The target is the bacterial RNA-binding protein Hfq.

Target sequence: MSKQMVNVQDQFLNRIRRERIRVTIDLVSGSRGEGMVTSFDNFCLILNDGYTSHLIYKHAVSMISPQGDGTGGLKNFGVESGFETSS

Starting nanobody, numbered sequentially along the chain: QVQLVESGGGLVQAGASLRLSCAASGSLFGIEILSMGWYRQAPGKQRELVAAISGSLGYTNYADSVKGRFTISRDRAKNMVYLQMNSLKPEDTAVYYCNFLVEEGGDEYDSWGQGTQVTVSS

Co-folded model of the target and the binder:
Amino acid sequence: MSKQMVNVQDQFLNRIRRERIRVTIDLVSGSRGEGMVTSFDNFCLILNDGYTSHLIYKHAVSMISPQGDGTGGLKNFGVESGFETSS
Amino acid sequence: QVQLVESGGGLVQAGASLRLSCAASGSLFGIEILSMGWYRQAPGKQRELVAAISGSLGYTNYADSVKGRFTISRDRAKNMVYLQMNSLKPEDTAVYYCNFLVEEGGDEYDSWGQGTQVTVSS
Repeated sequence: MSKQMVNVQDQFLNRIRRERIRVTIDLVSGSRGEGMVTSFDNFCLILNDGYTSHLIYKHAVSMISPQGDGTGGLKNFGVESGFETSS
Repeated sequence: QVQLVESGGGLVQAGASLRLSCAASGSLFGIEILSMGWYRQAPGKQRELVAAISGSLGYTNYADSVKGRFTISRDRAKNMVYLQMNSLKPEDTAVYYCNFLVEEGGDEYDSWGQGTQVTVSS
């Protein structure tokens, strides 16, 4: 019954924003952007590429991928219960 | 406020290596480290990112001019960040600054070290 979903977008976006993780954003158009997500709301995100800030509408985004090598990879962004350790 | 102390700078010849270290002083109880990094500023230029590493996930980010030559690393237990600089070039000459992005009590803020001079002669 219960909708236990999913603030997965918010969790992912907030983690990359908070830790200054650089990302590649693929748009549904086939265009690609790179930079830091500095803020977001329900409809949009701001991508700063080091020169200017771009407002990107979430509905135009196909995929957001962290750049570089992380020690935890995507594992630490956990969608379901991956965050519940013994903290 | 978190206080940072850099070390490891110096005068070297082109092609040499240096390792910079940065330590946070005191107890960091109640403080979450979100990102650690190194910036540099050469005379007459703006401060630029050299390398950063994310606090919990360890994702790294490098300026294009240093990729393949510099490596950022951290010691989470000691709250230290390091920059291994190999194959140094005269254009790497700058003051290098350590930066931590932290969260304390819901407030995010940057802390900066005083800087360490790196000079690479031809």

All structures and binding effects here come from computation rather than measurement, and they may be mistaken.

What does L34T+L57Y, with one mutation in CDR1 and one in CDR2, do to the starting nanobody? The pair is expected to enhance affinity. L34 rests against the target's R18, and T34 keeps that contact while adding a hydrogen bond to the R18 backbone. L57 lies against the target's R15 and I21, with backbone hydrogen bonds to E19 and T71. Y57 gives up I21 and the bond to E19, but it stays bonded to T71, forms a hydrogen bond with R15, and lies along R15, E19, G73 and L74. Nearby, the binder's N61 gains a hydrogen bond to the backbone of the target's R20.

Each new side chain offers a hydroxyl where leucine has only hydrocarbon, which plausibly suits this polar surface. Because the mutations arrive together, neither can take the credit alone. This variant becomes the template, the design on which further mutations are made.

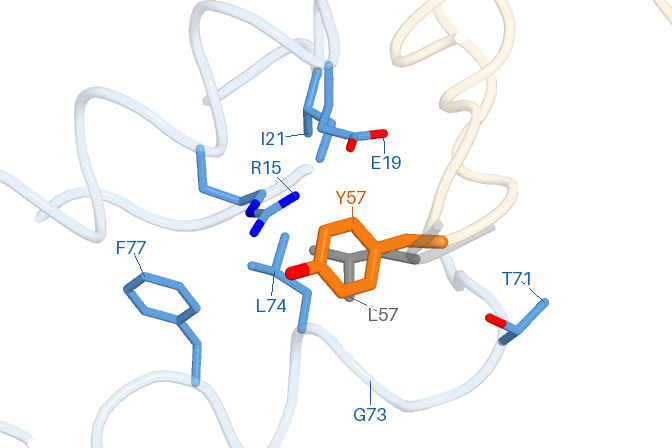
L57Y is shown with the old side chain in gray, the new one in orange, and target residues including R15, E19, T71 and L74 in blue. These views use one predicted model apiece and draw its polar contacts as dashes; the text goes by what most predictions agree on, which may be fewer bonds.

How does G55L, in CDR2, compare with this template? Predicted affinity is essentially unchanged. G55 forms a hydrogen bond with the target's E19 through its backbone, and L55 does the same without adding a contact of its own. A backbone bond needs no particular side chain, which probably explains why the leucine makes so little difference. The template keeps G55.

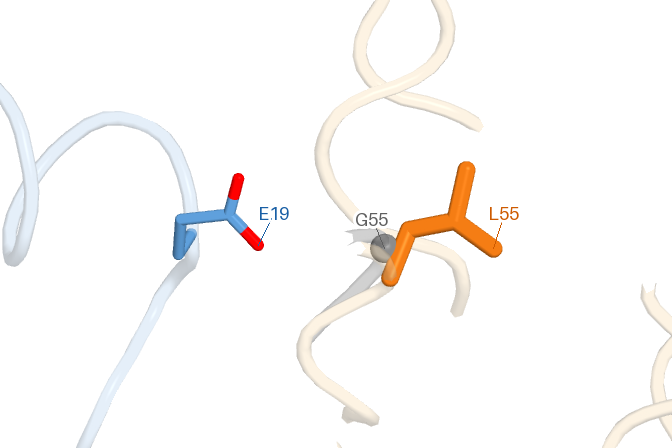
G55L is shown beside the target's E19.

What happens when L101G removes a side chain from CDR3? Predicted affinity stays about level. L101 sits against the target's R18 and R20, whereas G101 only grazes R20. Meanwhile, the binder's S35 gains a hydrogen bond to R20. That bond may offset the lost contact, or the leucine may contribute little in the first place. The mutation is not kept.

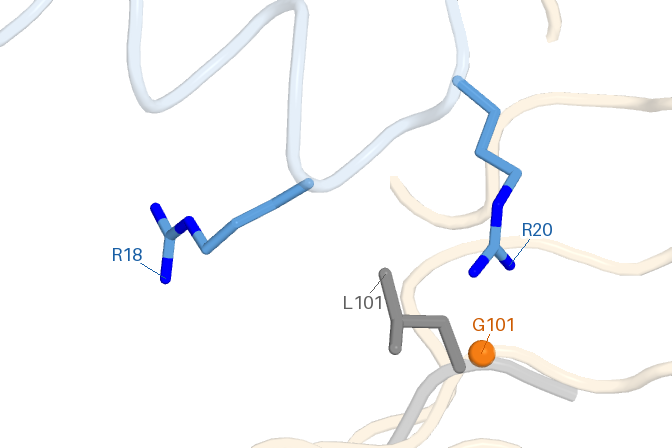
L101G is shown with the target's R18 and R20.

What is the effect of S35Q, in CDR1? Predicted affinity falls sharply. S35 lies against the target's R20, but the glutamine variant yields no reliable bound structure, so its contacts cannot be read. Glutamine is polar like serine but considerably longer, and a reasonable inference is that the space beside R20 cannot hold it. S35 stays.

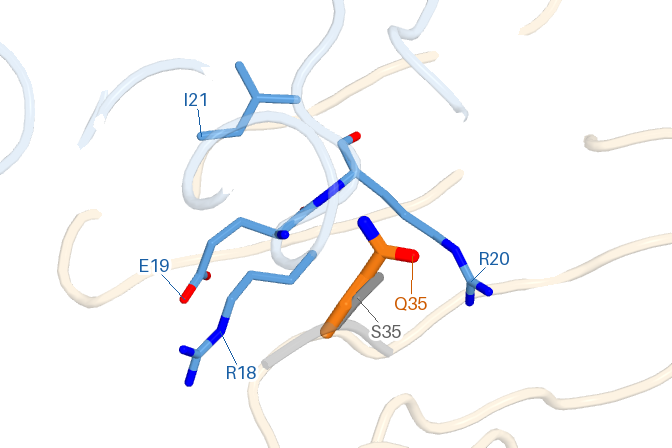
S35Q is shown near the target's R18, E19, R20 and I21, with the variant laid onto the template's pose.

How does the CDR3 pair L101W+E108Q fare? It is expected to reduce affinity greatly. In the template, L101 touches the target's R18 and R20, and E108 forms a salt bridge with the target's R17. The variant cannot be placed on Hfq with any certainty. Tryptophan adds considerable bulk beside the arginines, while glutamine removes the negative charge that the salt bridge needs. Either could be responsible, and this variant cannot separate them. Neither mutation is carried forward.

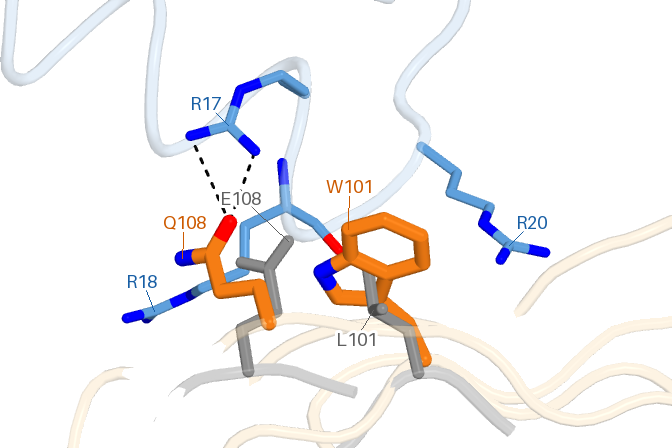
L101W+E108Q is shown with the target's R17, R18 and R20.

What about L101I, which swaps leucine for its isomer? Predicted affinity falls. I101 still touches the target's R20 but no longer reaches R18. The binder's S35, A52 and N99 make new contacts with R20, yet its E32 loses a salt bridge to R18 and its D110 loses one to R20.

Since glycine is tolerated here, lost contact at position 101 is unlikely to be the whole explanation. Isoleucine branches close to the backbone, and that shape may shift the neighboring side chains away from their charged partners. The template keeps L101.

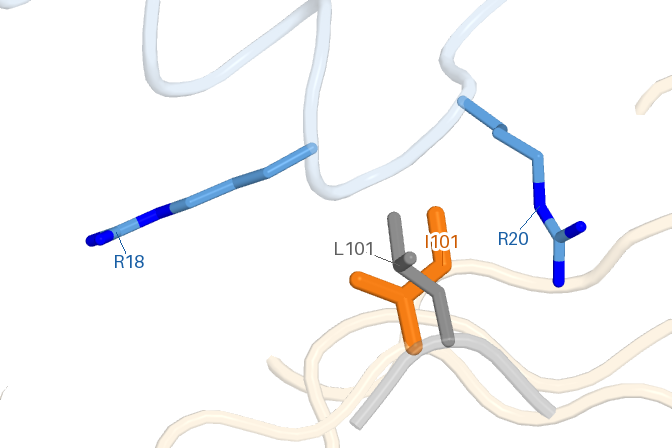
L101I is shown with the target's R18 and R20.

What does N99W, at the base of CDR3, do to binding? A large drop in affinity is predicted. N99 forms a hydrogen bond with the target's R20, and with tryptophan in its place no dependable complex emerges. The asparagine's side-chain oxygen can accept a hydrogen bond from arginine. Tryptophan has no such oxygen and is far bigger, so it probably both removes a partner of R20 and crowds it. N99 is retained.

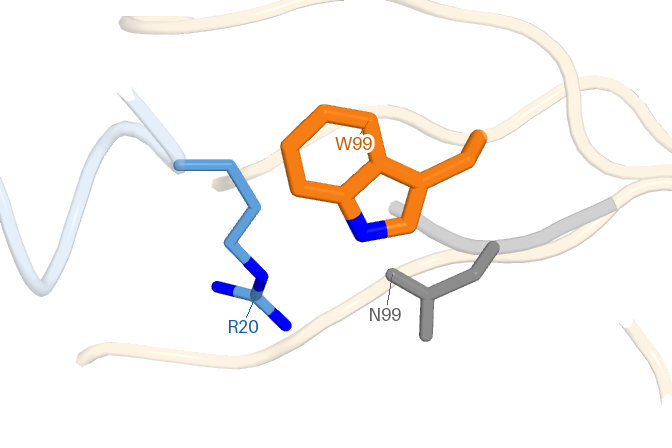
N99W is shown beside the target's R20.

How does the model respond to S54T, in CDR2? Predicted affinity falls steeply. S54 forms a hydrogen bond with the target's E19 and lies against I21, while the threonine variant has no trustworthy binding pose. Threonine keeps the hydroxyl and adds only a methyl group, so the likely problem is fit: the branch may collide with its neighbors or turn the hydroxyl away from E19. The template keeps S54.

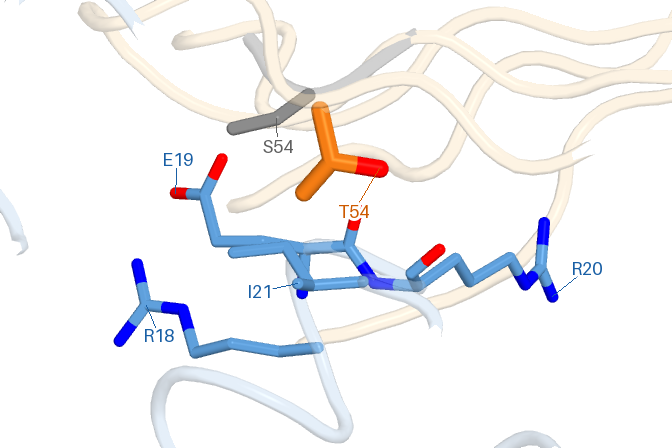
S54T is shown near the target's R18, E19, R20 and I21, with the variant superimposed on the template's pose.

What does L101W do on its own? It is expected to reduce affinity severely. Leucine's contacts with the target's R18 and R20 again give way to a complex too uncertain to interpret. E108 is intact this time, so the tryptophan is enough to account for the earlier double variant's result, and the effect of E108Q remains unknown. The fused rings may be too wide for this site. The mutation is set aside.

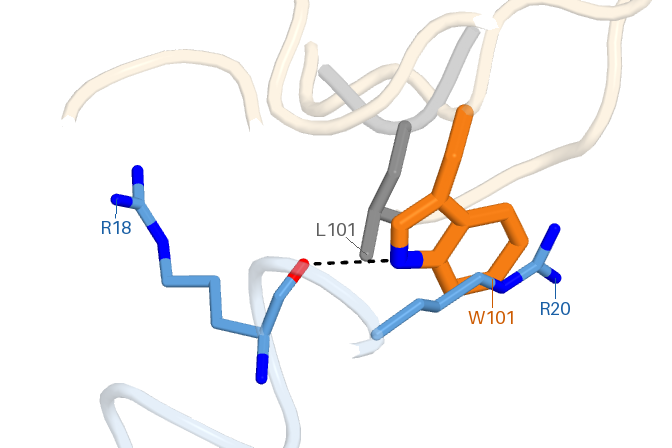
L101W is shown with the target's R18 and R20.

Where does S56N, in CDR2, leave the design? Predicted affinity rises. S56 forms hydrogen bonds with the target's E19 through both its backbone and its side chain. N56 preserves these and also settles against E19. Its amide can donate a hydrogen bond to a carboxylate, as the serine hydroxyl does, and its slightly greater size probably gives a closer fit. The template now carries L34T+S56N+L57Y.

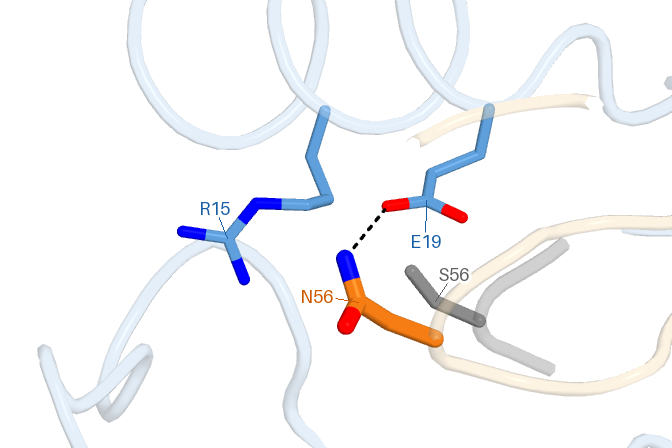
S56N is shown with the target's R15 and E19.

What does S35Q do in this updated template? Once more, predicted affinity falls sharply. S35 now lies against the target's E19 as well as R20, and glutamine again leaves the model without a credible bound arrangement. The same outcome in both backgrounds strengthens the inference that this position has little spare room. S35 stays in the template.

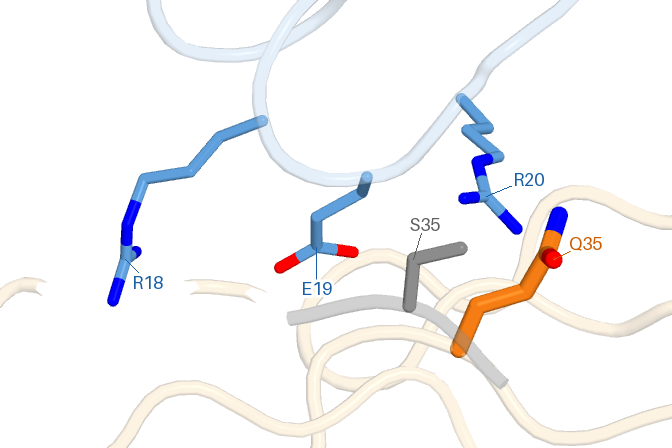
S35Q is shown with the target's R18, E19 and R20.

What follows from N61T, at the end of CDR2? The mutation is expected to reduce affinity greatly. N61 forms a hydrogen bond with the backbone of the target's R20 and rests against R22 and M36. T61 still touches R22 and M36, but the hydrogen bond is gone. Elsewhere, the binder's S54 trades its hydrogen bond to the target's E19 for simple contact, and its L49 parts from M36. Threonine is polar, but it may be too short to reach the backbone that the asparagine amide holds. The variant is dropped.

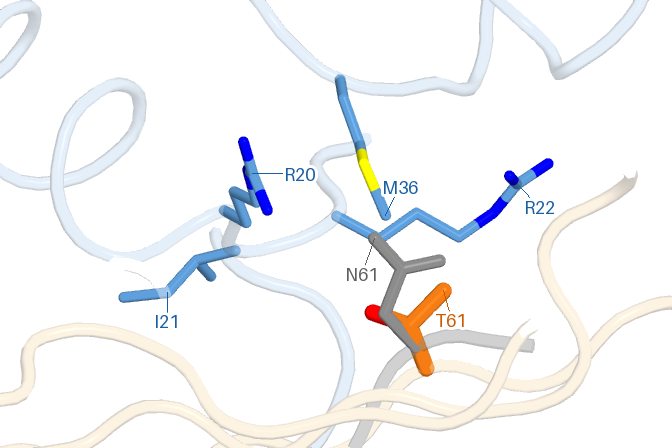
N61T is shown with the target's R20, I21, R22 and M36.

And what of N61G, at the same position? Predicted affinity again falls a long way. G61 makes no lasting contact with Hfq, so the bond to the target's R20 backbone disappears along with the contacts to R22 and M36. The binder's Y57 picks up the target's I21, but its L101 loses R18. The glycine and threonine variants both lack the bond to R20, which points to that bond as a likely anchor. N61 is kept.

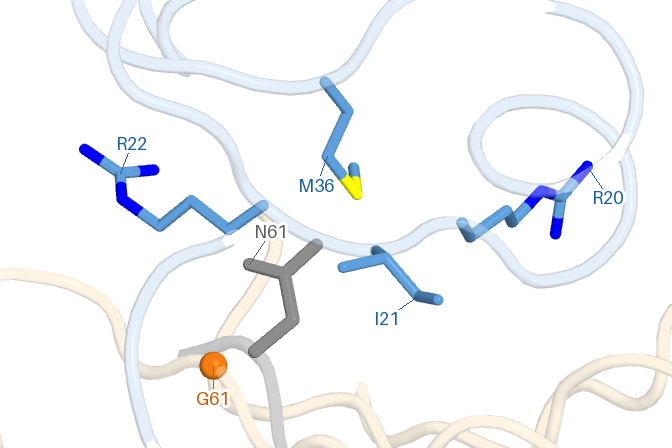
N61G is shown with the target's R20, I21, R22 and M36.

How does Y59H, an exchange of aromatic rings in CDR2, turn out? A large loss of affinity is predicted. Y59 spreads over the target's I21, the stretch from P66 to G70, and F77. The histidine variant does not settle into a convincing complex. Isoleucine, proline, phenylalanine and the exposed backbone of glycines make a good surface for a broad ring, and the smaller, more polar histidine presumably covers it poorly. The template keeps Y59.

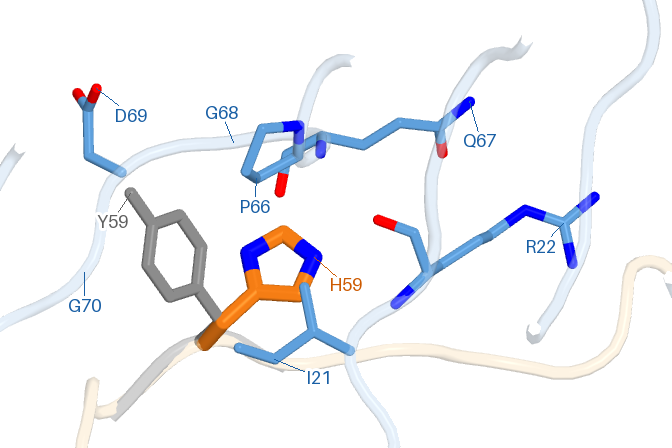
Y59H is shown near the target's I21, R22 and P66 to G70, with the variant laid onto the template's pose.

What is the result of N56Y, in CDR2? Predicted affinity falls markedly. Y56 retains the backbone hydrogen bond to the target's E19, but loses the side-chain bond and the close contact that N56 provides. Serine and asparagine both hold a donor near the backbone, whereas tyrosine carries its hydroxyl at the far end of a rigid ring, probably out of position for E19. N56 stays.

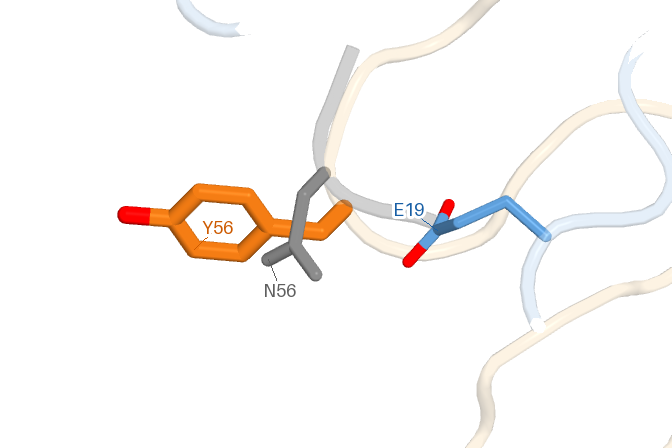
N56Y is shown beside the target's E19.

How does Y57K, one residue further along, compare? It is expected to reduce affinity greatly. In this template, Y57 forms a hydrogen bond with the target's R15, lies against R15, E19, L74 and F77, and pairs its backbone with that of T71. No reliable pose is found for the lysine variant. Leucine and tyrosine both give this site an uncharged, largely nonpolar side chain, while lysine would bring a positive charge close to R15 and probably suit L74 and F77 less well. Y57 is retained.

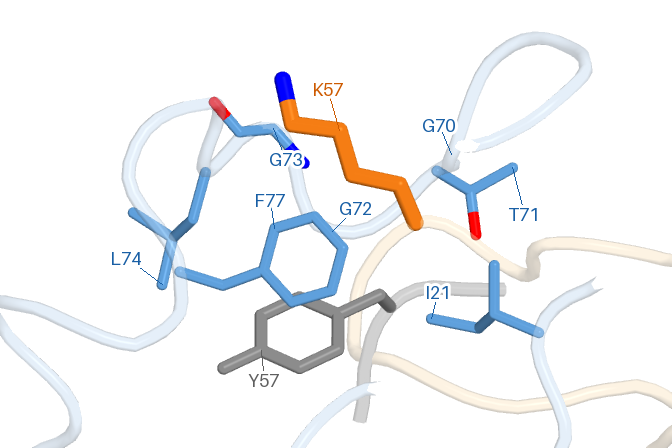
Y57K is shown near the target's I21, G70 to L74, and F77, with the variant superimposed on the template's pose.

What happens with N61V, in CDR2? Predicted affinity drops steeply, and the complex is too uncertain for its contacts to be read. Valine might suit the target's M36, but its side chain cannot reproduce the hydrogen bond from N61 to the R20 backbone. Together with threonine and glycine, it suggests that this position depends on the reach and polarity of the amide. The template keeps N61.

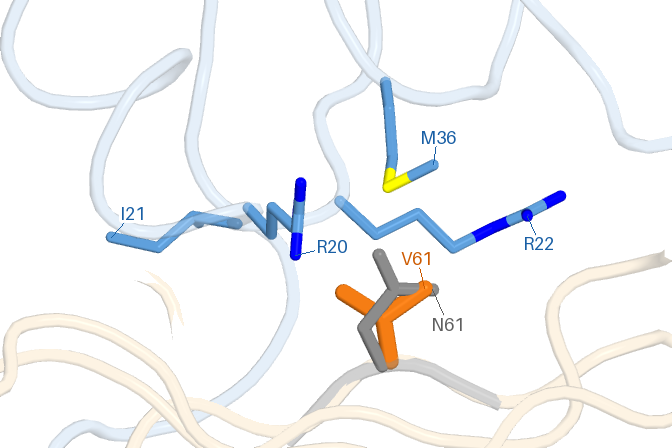
N61V is shown near the target's R20, I21, R22 and M36, with the variant laid onto the template's pose.

What does L101Y do in CDR3? It is expected to enhance affinity. Y101 lies against the target's R18 and R20, just as L101 does. The binder's E108 gains contact with R18, while its E32 loses a salt bridge to that residue, so the contacts alone do not explain the improvement.

A flat aromatic ring can interact favorably with arginine's positive charge. Tyrosine may offer that benefit, which leucine and glycine lack, without the width of tryptophan or the early branch of isoleucine. L101Y joins the template.

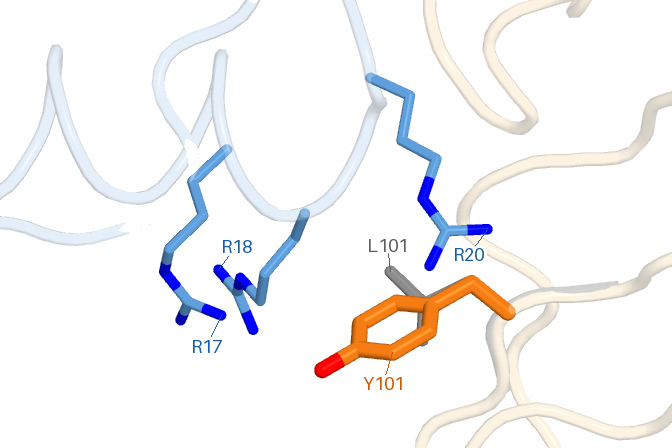
L101Y is shown with the target's R17, R18 and R20.

The best design overall carries L34T+S56N+L57Y+L101Y. Its predicted affinity is far higher than that of the starting nanobody, although the modelled interface is only moderately certain.

Final sequence: QVQLVESGGGLVQAGASLRLSCAASGSLFGIEITSMGWYRQAPGKQRELVAAISGNYGYTNYADSVKGRFTISRDRAKNMVYLQMNSLKPEDTAVYYCNFYVEEGGDEYDSWGQGTQVTVSS

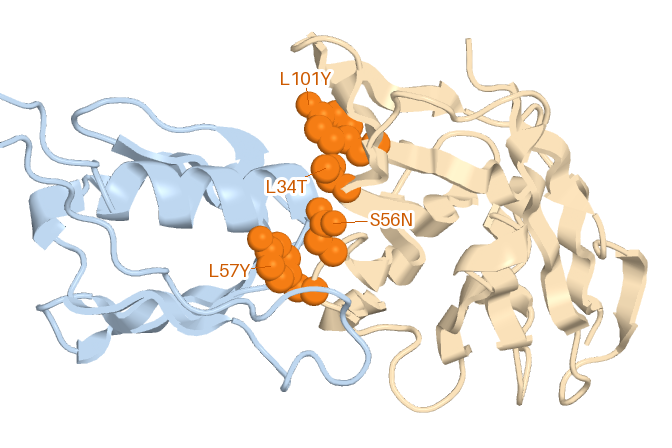
The whole final complex is shown with Hfq in pale blue, the nanobody in pale orange, and the side chains that differ from the start as orange spheres.

What, then, does Hfq want from a binder? The predictions favor compact polar side chains around the target's E19 and R20: serine at binder positions 35 and 54, and asparagine at 56, 61 and 99. They also favor tyrosine at 59 to cover the target's I21 and P66 to G70, and at 101 to meet R18 and R20. Tyrosine at 57, against R15 and the loop around F77, and threonine at 34, bonded to the R18 backbone, are favored as a pair. The binder's acidic D64, E103, E108 and D110 form modelled salt bridges with the target's R22, R18, R17 and R20, respectively, though no variant tests any of them alone.

Position 55 works through its backbone and tolerates leucine. Elsewhere, the predictions argue against extra bulk at 35, 54 and 99, a large ring at 56, a positive charge at 57, a smaller ring at 59, loss of the amide at 61, and isoleucine or tryptophan at 101.